A binder for this site on glutaredoxin, a small thiol redox protein from saccharomyceta, faces a mixed chemical problem. Lysines, arginines and an aspartate share the surface with exposed hydrophobic side chains and bare backbone groups, so charge, shape and hydrogen bonding have to be satisfied together. Every structure and effect described here was predicted, and nothing rests on a binding measurement.

Target sequence: MSEETKKAIHEAVTSAPVVLFMKGTPEAPACGFSRATIQILGQQGVDPAKFAAYNVLEDPDLRTGIKEYSDWPTIPQLYVSSEFVGGCDIIMSMAQSGELAEVLEKANALVPEEEEPAKGESAKEEPTKEEKA

Starting antibody Fv: VH: EVQLVESGGGLVQPGGSLRLSCAASGFTFSLYWMSWVRQAPGKGLEWVANIESVWDDTYYLDSLKGRFTISRDNAKNSLYLQMNSLRAEDTAVYYCARVGGDLGDALDPWGQGTLVTVSS VL: DIQMTQSPSSLSASVGDRVTITCRASQGIYDELAWYQQKPGKAPKLLLYADNKLGSGVPSRFSGSGSGTDFTLTISSLQPEDFATYYCQQWDGDRFTFGQGTKVEIK

Backbone model:
């Protein structure tokens, strides 16, 4: 992997508290696992201002380089506080156990004042997701 | 144990219709893309269709678009393939398969297949 | 659309032989290529994913290599149970493409 690609990956990985390398975009995921990971992050309440997504299908150097960078052979890849967390199966397991919520909270990546989304109060926008990719 | 079981194959005349079903168990079906792949007798594998996990967007082999419809029912853990205007060249074993995201979109597992025979 | 061409279409080899099957894409792919093994009358089974990662329960005599347009599956020491047809497969964003298959016969 070239030094230029390595620098670009490091900049991407550090660009936000929560960074996802995915196939497609948050608005149009190109595989079910990228879409499932986006859905899980939204359900956890990740603050869109603290989230960045990178579409590896448009950048072959990124797609190859990020696998070497993490030593993980597949996409999607989630980073929280610039540390690799896992792919989709790991993220699903962490969401079920509550571990993902803990990791996201420690990174200050959740919306600041959570309202209970489907509670029938005047939750305004609830599960509002903001696509910042 | 992850399992996929196809059903609904059989003998049908040209121009007829069949609906295939695939029952899934042992995994969270609603999180996975699903695929249909077919194999004509003595021939290779041919991809038929994919369906997404969240928005249920669908993708088809171009020559089948308009005749075949993939769908899913996440509450029943079931995948479907509606096949209309069937032709002799649609004769094949039809497999359902799960798309593995941590497998680089490889297909694992596969069902054992259901035979569709289109014959006059 | 990307087309996948396998070579050879069939081969015969002896137990213990090193066997190499190639798969060529019509355009560069920098991504996950999968290989499947299919025995007569059975569904395909995932053999390799992400170019060179072994599927569950797959023996280490199977290996993959290649990049760009040219990929290989190698069986380092052919065993009697390796009689099967082998398929490569890649994904191009929204559709899957299989090679036409390579039949391996044990003599």
């Amino acid at each position: 992997m070239s030094e230029e690609t390595k620098k670009a990956i490091h900049e991407a990985v550090t660009s936000a508290p929560v960074v996802l390398f995915m196939k497609g975009t948050p608005e149009a995921p190109a595989c079910g696992f990228s879409r499932a990971t986006i859905q899980i992050l939204g359900q956890q309440g990740v603050d869109p201002a603290k989230f960045a997504a990178y579409n590896v299908l448009e950048d072959p150097d990124l797609r190859t380089g990020i696998k070497e960078y993490s030593d993980w052979p597949t996409i999607p890849q989630l980073y929280v506080s610039s540390e690799f967390v896992g792919g989709c199966d790991i993220i699903m397991s962490m969401a079920q156990s509550g571990e993902l919520a803990e990791v996201l909270e420690k990174a200050n990546a959740l919306v600041p004042e959570e309202e209970e989304p489907a509670k029938g109060e005047s939750a305004k926008e609830e599960p509002t997701k903001e696509e910042k990719a | 144990e992850v399992q996929l079981v196809e059903s609904g194959g059989g003998l049908v005349q040209p121009g007829g219709s069949l609906r295939l079903s695939c029952a899934a168990s042992g995994f969270t079906f609603s999180l996975y893309w699903m695929s249909w792949v077919r194999q004509a007798p003595g021939k290779g594998l041919e991809w038929v269709a994919n369906i997404e996990s969240v928005w249920d967007d669908t993708y088809y082999l171009d020559s089948l678009k308009g005749r075949f419809t993939i769908s899913r029912d996440n509450a029943k853990n079931s995948l479907y393939l509606q096949m209309n205007s069937l032709r002799a060249e649609d004769t094949a074993v039809y497999y359902c398969a799960r798309v593995g995201g941590d497998l680089g979109d490889a297909l694992d597992p596969w069902g054992q297949g259901t035979l569709v025979t289109v014959s006059s | 659309d990307i087309q996948m061409t396998q070579s050879p279409s069939s081969l015969s080899a002896s137990v213990g032989d090193r066997v190499t099957i190639t798969c060529r894409a019509s355009q560069g792919i920098y991504d996950e290529l999968a290989w499947y093994q299919q025995k007569p009358g059975k569904a395909p089974k995932l053999l390799l994913y992400a170019d060179n990662k072994l599927g569950s329960g797959v023996p280490s005599r199977f290996s993959g290599s290649g990049s760009g347009t040219d990929f290989t599956l190698t069986i380092s020491s052919l065993q009697p149970e390796d009689f099967a047809t082998y398929y490569c497969q890649q994904w191009d964003g929204d559709r899957f493409t299989f090679g036409q298959g390579t039949k391996v016969e044990i003599k």

Antibody residues carry H: or L: for the heavy or light chain and are numbered sequentially along each; residues without a prefix belong to the target. At the start, heavy-chain CDR2 formed salt bridges with R35, light-chain CDR1 paired with K23, R63 and K67, and H:D102 in CDR3 reached the backbone of C88 and D89. A script made each design by mutating the best one so far, the incumbent.

The first design changed W to F at position H:33, in CDR1, and ranked higher. The tryptophan had rested on A30, C31 and G32, whereas the phenylalanine met G32, F33 and M92. H:D102 also gained hydrogen bonds to T74 and the backbone of I90. The smaller ring may have let the heavy chain settle more snugly, and this became the incumbent.

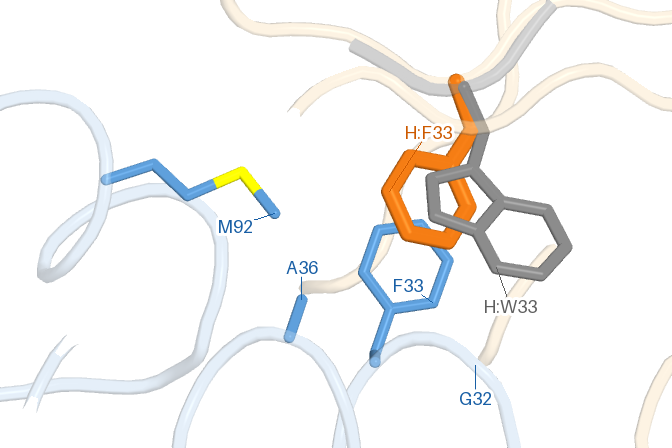
W to F at H:33 beside G32, F33, A36 and M92, with the old side chain gray (overlaid on the new pose), the new one orange and target residues blue. Dashes in these pictures mark polar contacts in a single prediction; some don't hold up in repeat predictions, and the text doesn't count them.

Next came D to E at H:105, Y to R at L:30 and G to N at L:93, which together left the ranking essentially level. Glutamate lay against F33 as aspartate had. Arginine preserved the tyrosine's contact with L57 and its backbone hydrogen bond to R63, while asparagine only grazed A30. With little altered at the interface, the incumbent stayed.

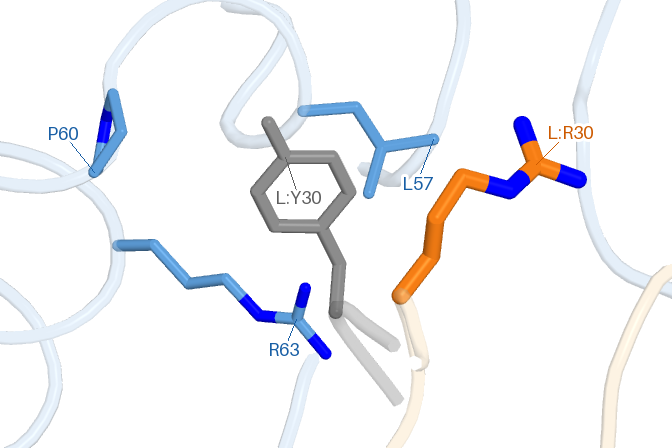
Y to R at L:30, with L57, P60 and R63.

Changing Y to E at H:59, in CDR2, was expected to hurt. The tyrosine had hydrogen-bonded to R35, but the glutamate found no lasting partner, and the bond from H:D102 to T74 disappeared too. An acid near an arginine looks attractive, yet this shorter side chain probably lacked the reach. Tyrosine was retained.

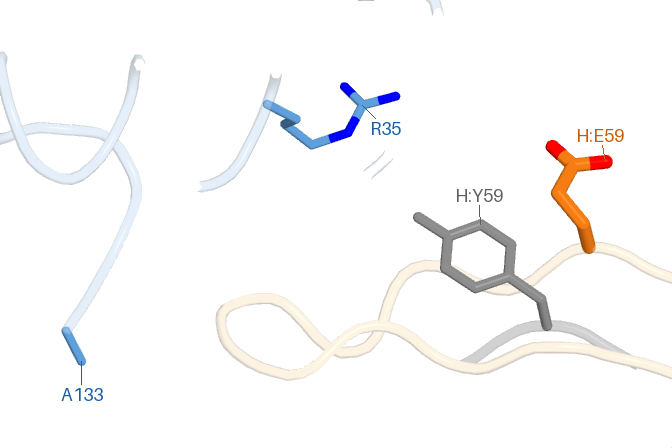
Y to E at H:59, near R35.

A design pairing V to Q at H:99 with G to V at H:104, both in CDR3, was far inferior by the score. It could not be placed reliably on the target. Valine had sat against F33, and glycine had just brushed T74. Losing a hydrophobic contact or crowding the loop could each be responsible, and neither mutation was kept.

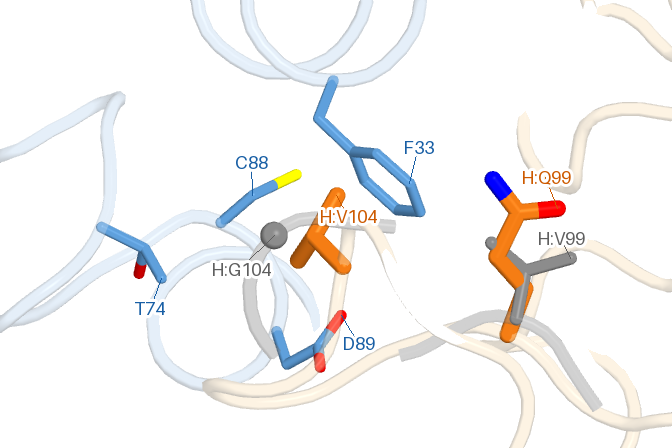
V to Q at H:99 and G to V at H:104, overlaid on the earlier pose with F33, T74, C88 and D89.

On its own, Y to D at L:30 made no appreciable difference to the score. Aspartate formed a salt bridge with R63, but the L57 contact went, as did the bridge between L:E32 and K67. Gains and losses may have cancelled. Tyrosine stayed, although the position had now accommodated aromatic, basic and acidic residues.

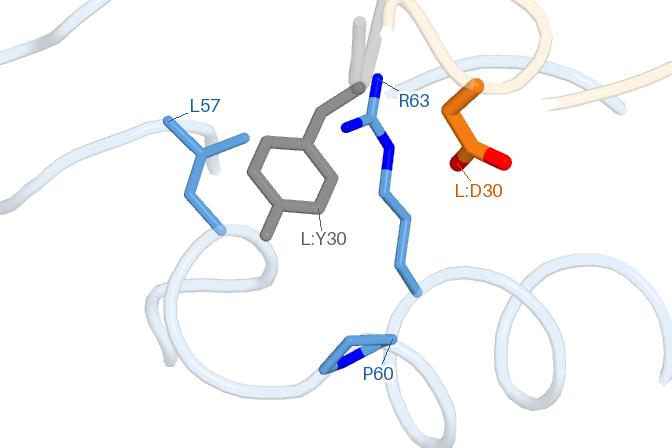
Y to D at L:30, with L57, P60 and R63.

Combining L to N at H:31 with W to G at H:55 gave a design expected to be a much weaker binder. Its docking became uncertain. Leucine had covered M92, S93 and Q96, and tryptophan had leaned on Q39. Removing two hydrophobic surfaces at once plausibly cost too much packing, though their shares could not be separated. Both mutations were dropped.

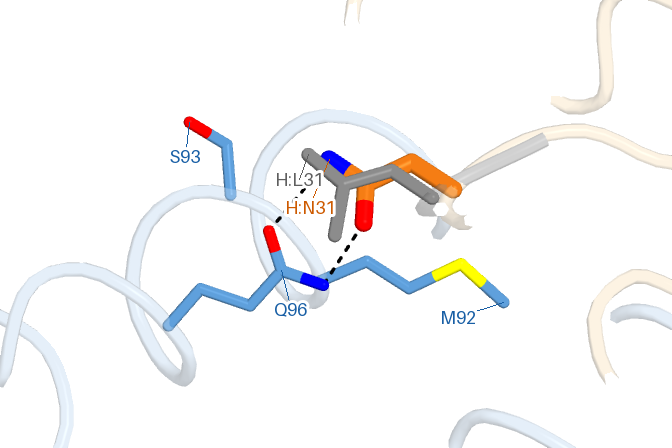
L to N at H:31, facing M92, S93 and Q96.

With D to T at H:102, the design ranked lower. The aspartate had nestled against W72, G87 and D89, its side chain hydrogen-bonding to the backbone of C88, D89 and I90. The threonine variant had no dependable pose. A carboxylate suits the exposed amide groups at the start of a helix, which probably outweighed repulsion from D89 and would be hard for a short, neutral residue to match. Aspartate remained.

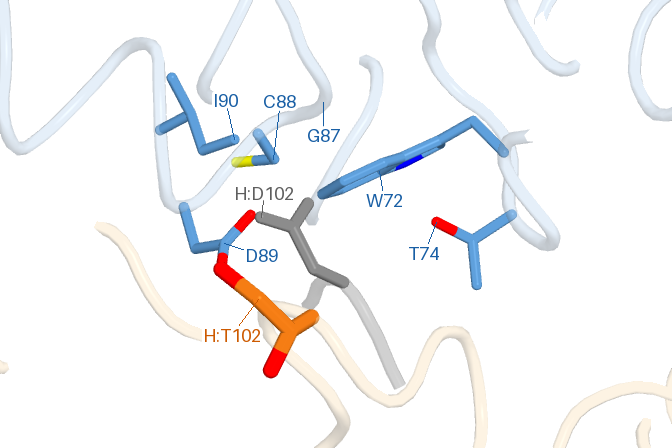
D to T at H:102, among W72, T74, G87, C88, D89 and I90.

D to S at H:57 together with V to Y at H:99 was expected to hurt badly. Again no convincing complex emerged. The aspartate had been only marginally in touch with R35, so suspicion fell more on replacing the valine beside F33. Both replacements tried at H:99 were larger and more polar, but neither was tested alone. The incumbent stood.

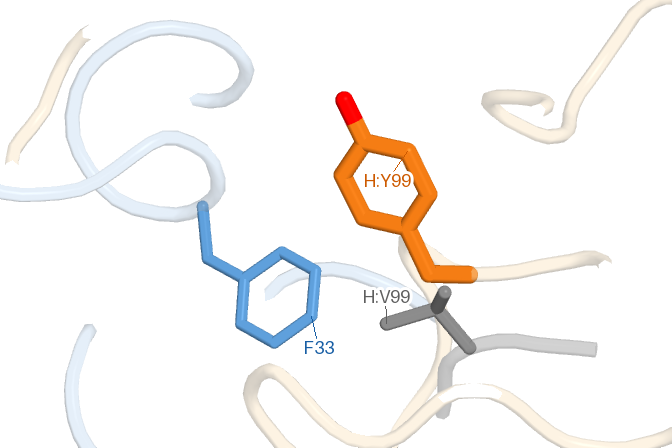
V to Y at H:99, next to F33.

The following design carried W to E at H:55 and E to D at L:32, and was superior by the score. Glutamate still lay against Q39, so that contact did not require an aromatic ring. The shortened light-chain acid kept its salt bridge with K23 and exchanged K67 for R63, while H:V54 picked up I40. Any of these shifts could have contributed, and both mutations entered the incumbent.

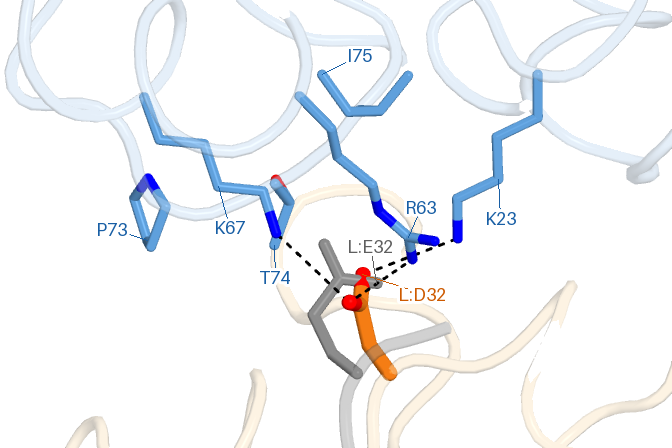
E to D at L:32, with K23, R63, K67, P73 and T74.

Substituting S to R at H:30, in CDR1, was expected to give a weaker binder. Both side chains merely skimmed Q96, so the contacts offered no explanation. Serine stayed.

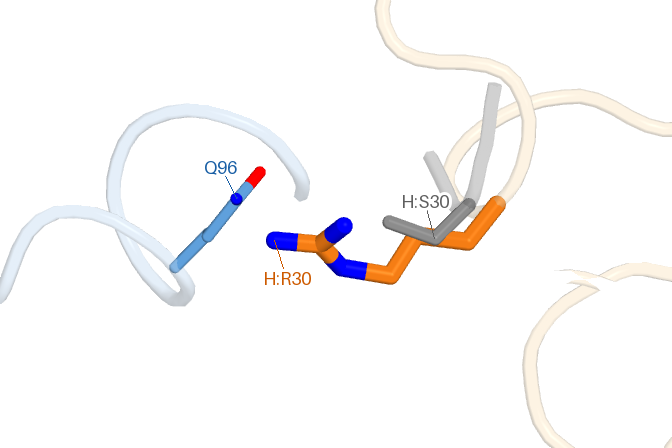
S to R at H:30, near Q96.

A charge reversal, D to R at H:57, was expected to help. Where aspartate had scarcely reached R35, arginine lay against it despite their like charges, and H:V54 lost its contact with I40. Arginines can stack their flat guanidinium groups, especially with acids nearby, which might account for the gain. The mutation was carried forward.

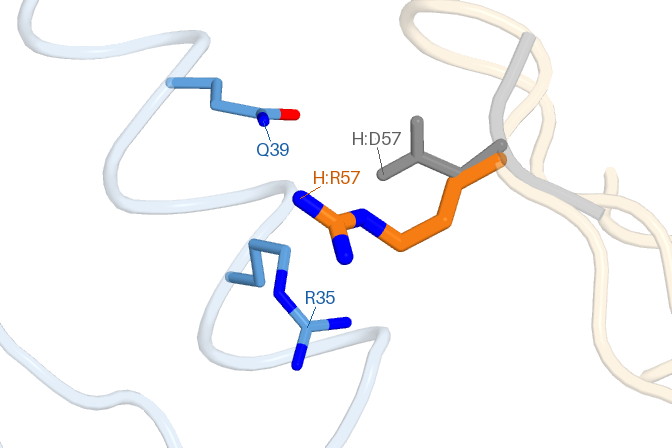
D to R at H:57, with R35 and Q39.

G to K at H:101, D to L at H:102 and A to W at L:50 together ranked much lower. No trustworthy pose remained. The glycine backbone had bonded to D89, and the alanine had lightly touched P73 and T74, so bulk at either spot might have clashed. Leucine also could not supply the aspartate's side-chain hydrogen bonds, consistent with the threonine result. All three were discarded.

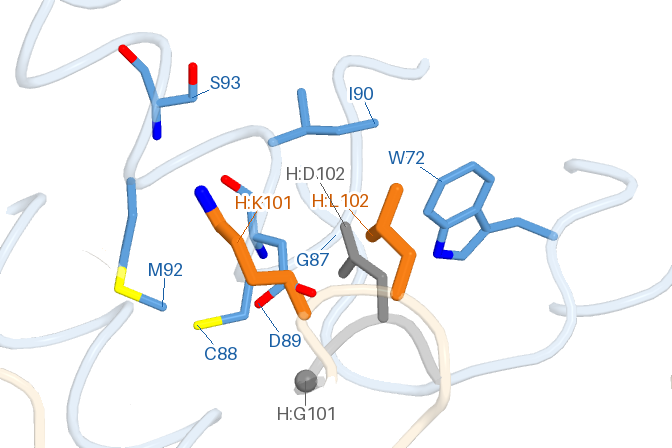
G to K at H:101 and D to L at H:102, overlaid on the earlier pose near W72, G87, C88, D89 and I90.

The pairing of S to K at H:53 with G to E at L:93 was markedly inferior by the score. Lysine made only glancing contact with I40 and M92, and glutamate with A30. Meanwhile H:F33 lost A36 and H:V54 lost Q39, suggesting that the longer side chains loosened the fit along that helix. The incumbent was unchanged.

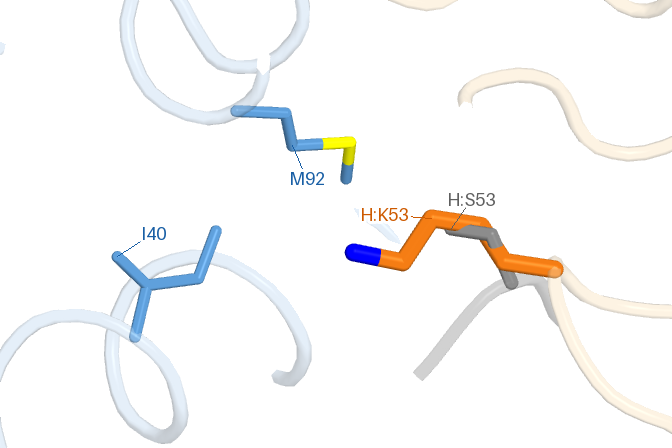
S to K at H:53, near I40 and M92.

Another design brought V to I at H:54, E to D at H:55 and D to G at H:105, and was expected to be a much stronger binder. Isoleucine spread across A36, Q39 and I40, where valine had met only Q39. Aspartate turned a faint touch on Q39 into a hydrogen bond. Glycine gave up most of the contact with F33, and L:G93 gained a backbone-to-backbone hydrogen bond with G32. Fuller packing and the removal of an acid from beside an aromatic ring are both plausible causes, though no mutation was isolated. All three were kept.

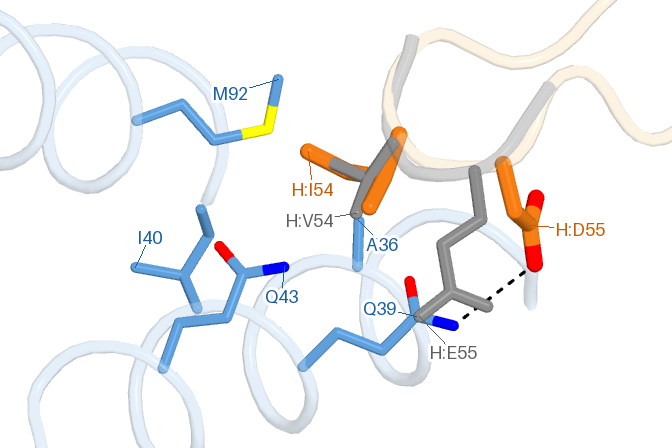
V to I at H:54 and E to D at H:55, with A36, Q39, I40, Q43 and M92.

This was the best design overall, ranking far above the start with a confidently modelled interface. It carried H:F33, H:I54, H:D55, H:R57, H:G105 and L:D32.

Final sequence: VH: EVQLVESGGGLVQPGGSLRLSCAASGFTFSLYFMSWVRQAPGKGLEWVANIESIDDRTYYLDSLKGRFTISRDNAKNSLYLQMNSLRAEDTAVYYCARVGGDLGGALDPWGQGTLVTVSS VL: DIQMTQSPSSLSASVGDRVTITCRASQGIYDDLAWYQQKPGKAPKLLLYADNKLGSGVPSRFSGSGSGTDFTLTISSLQPEDFATYYCQQWDGDRFTFGQGTKVEIK

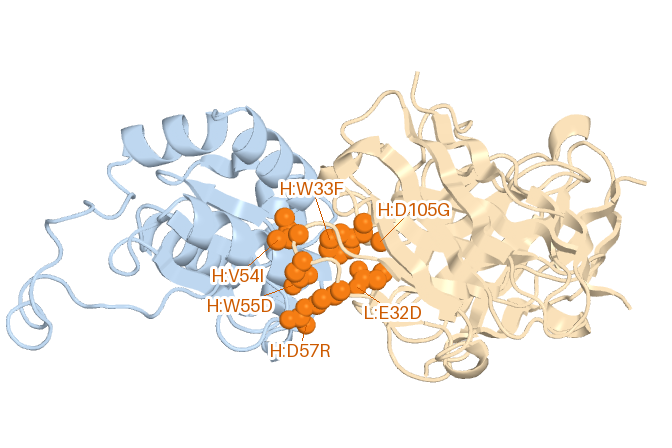
The final complex, with the target pale blue, the binder pale orange and side chains that differ from the start as orange spheres.

For this target, the predictions favor an aspartate at H:102 to engage the backbone from C88 to I90, with moderately sized hydrophobic residues nearby: H:F33 and H:V99 on F33, H:I54 on A36 and I40, and H:L31 on M92. They favor acids at L:31 and L:32 for K23, R63 and K67, and a short hydrogen-bonding side chain at H:55 for Q39. Around R35, the preferred arrangement combined the acids H:E52 and L:D94 with H:R57 and retained H:Y59, while L:30 was permissive.

The predictions argue against replacing H:D102, putting glutamate at H:59 or placing arginine at H:30. More tentatively, since the evidence came from combined mutations, they discourage larger polar residues at H:99 and added bulk at H:53, H:101, H:104 and L:50.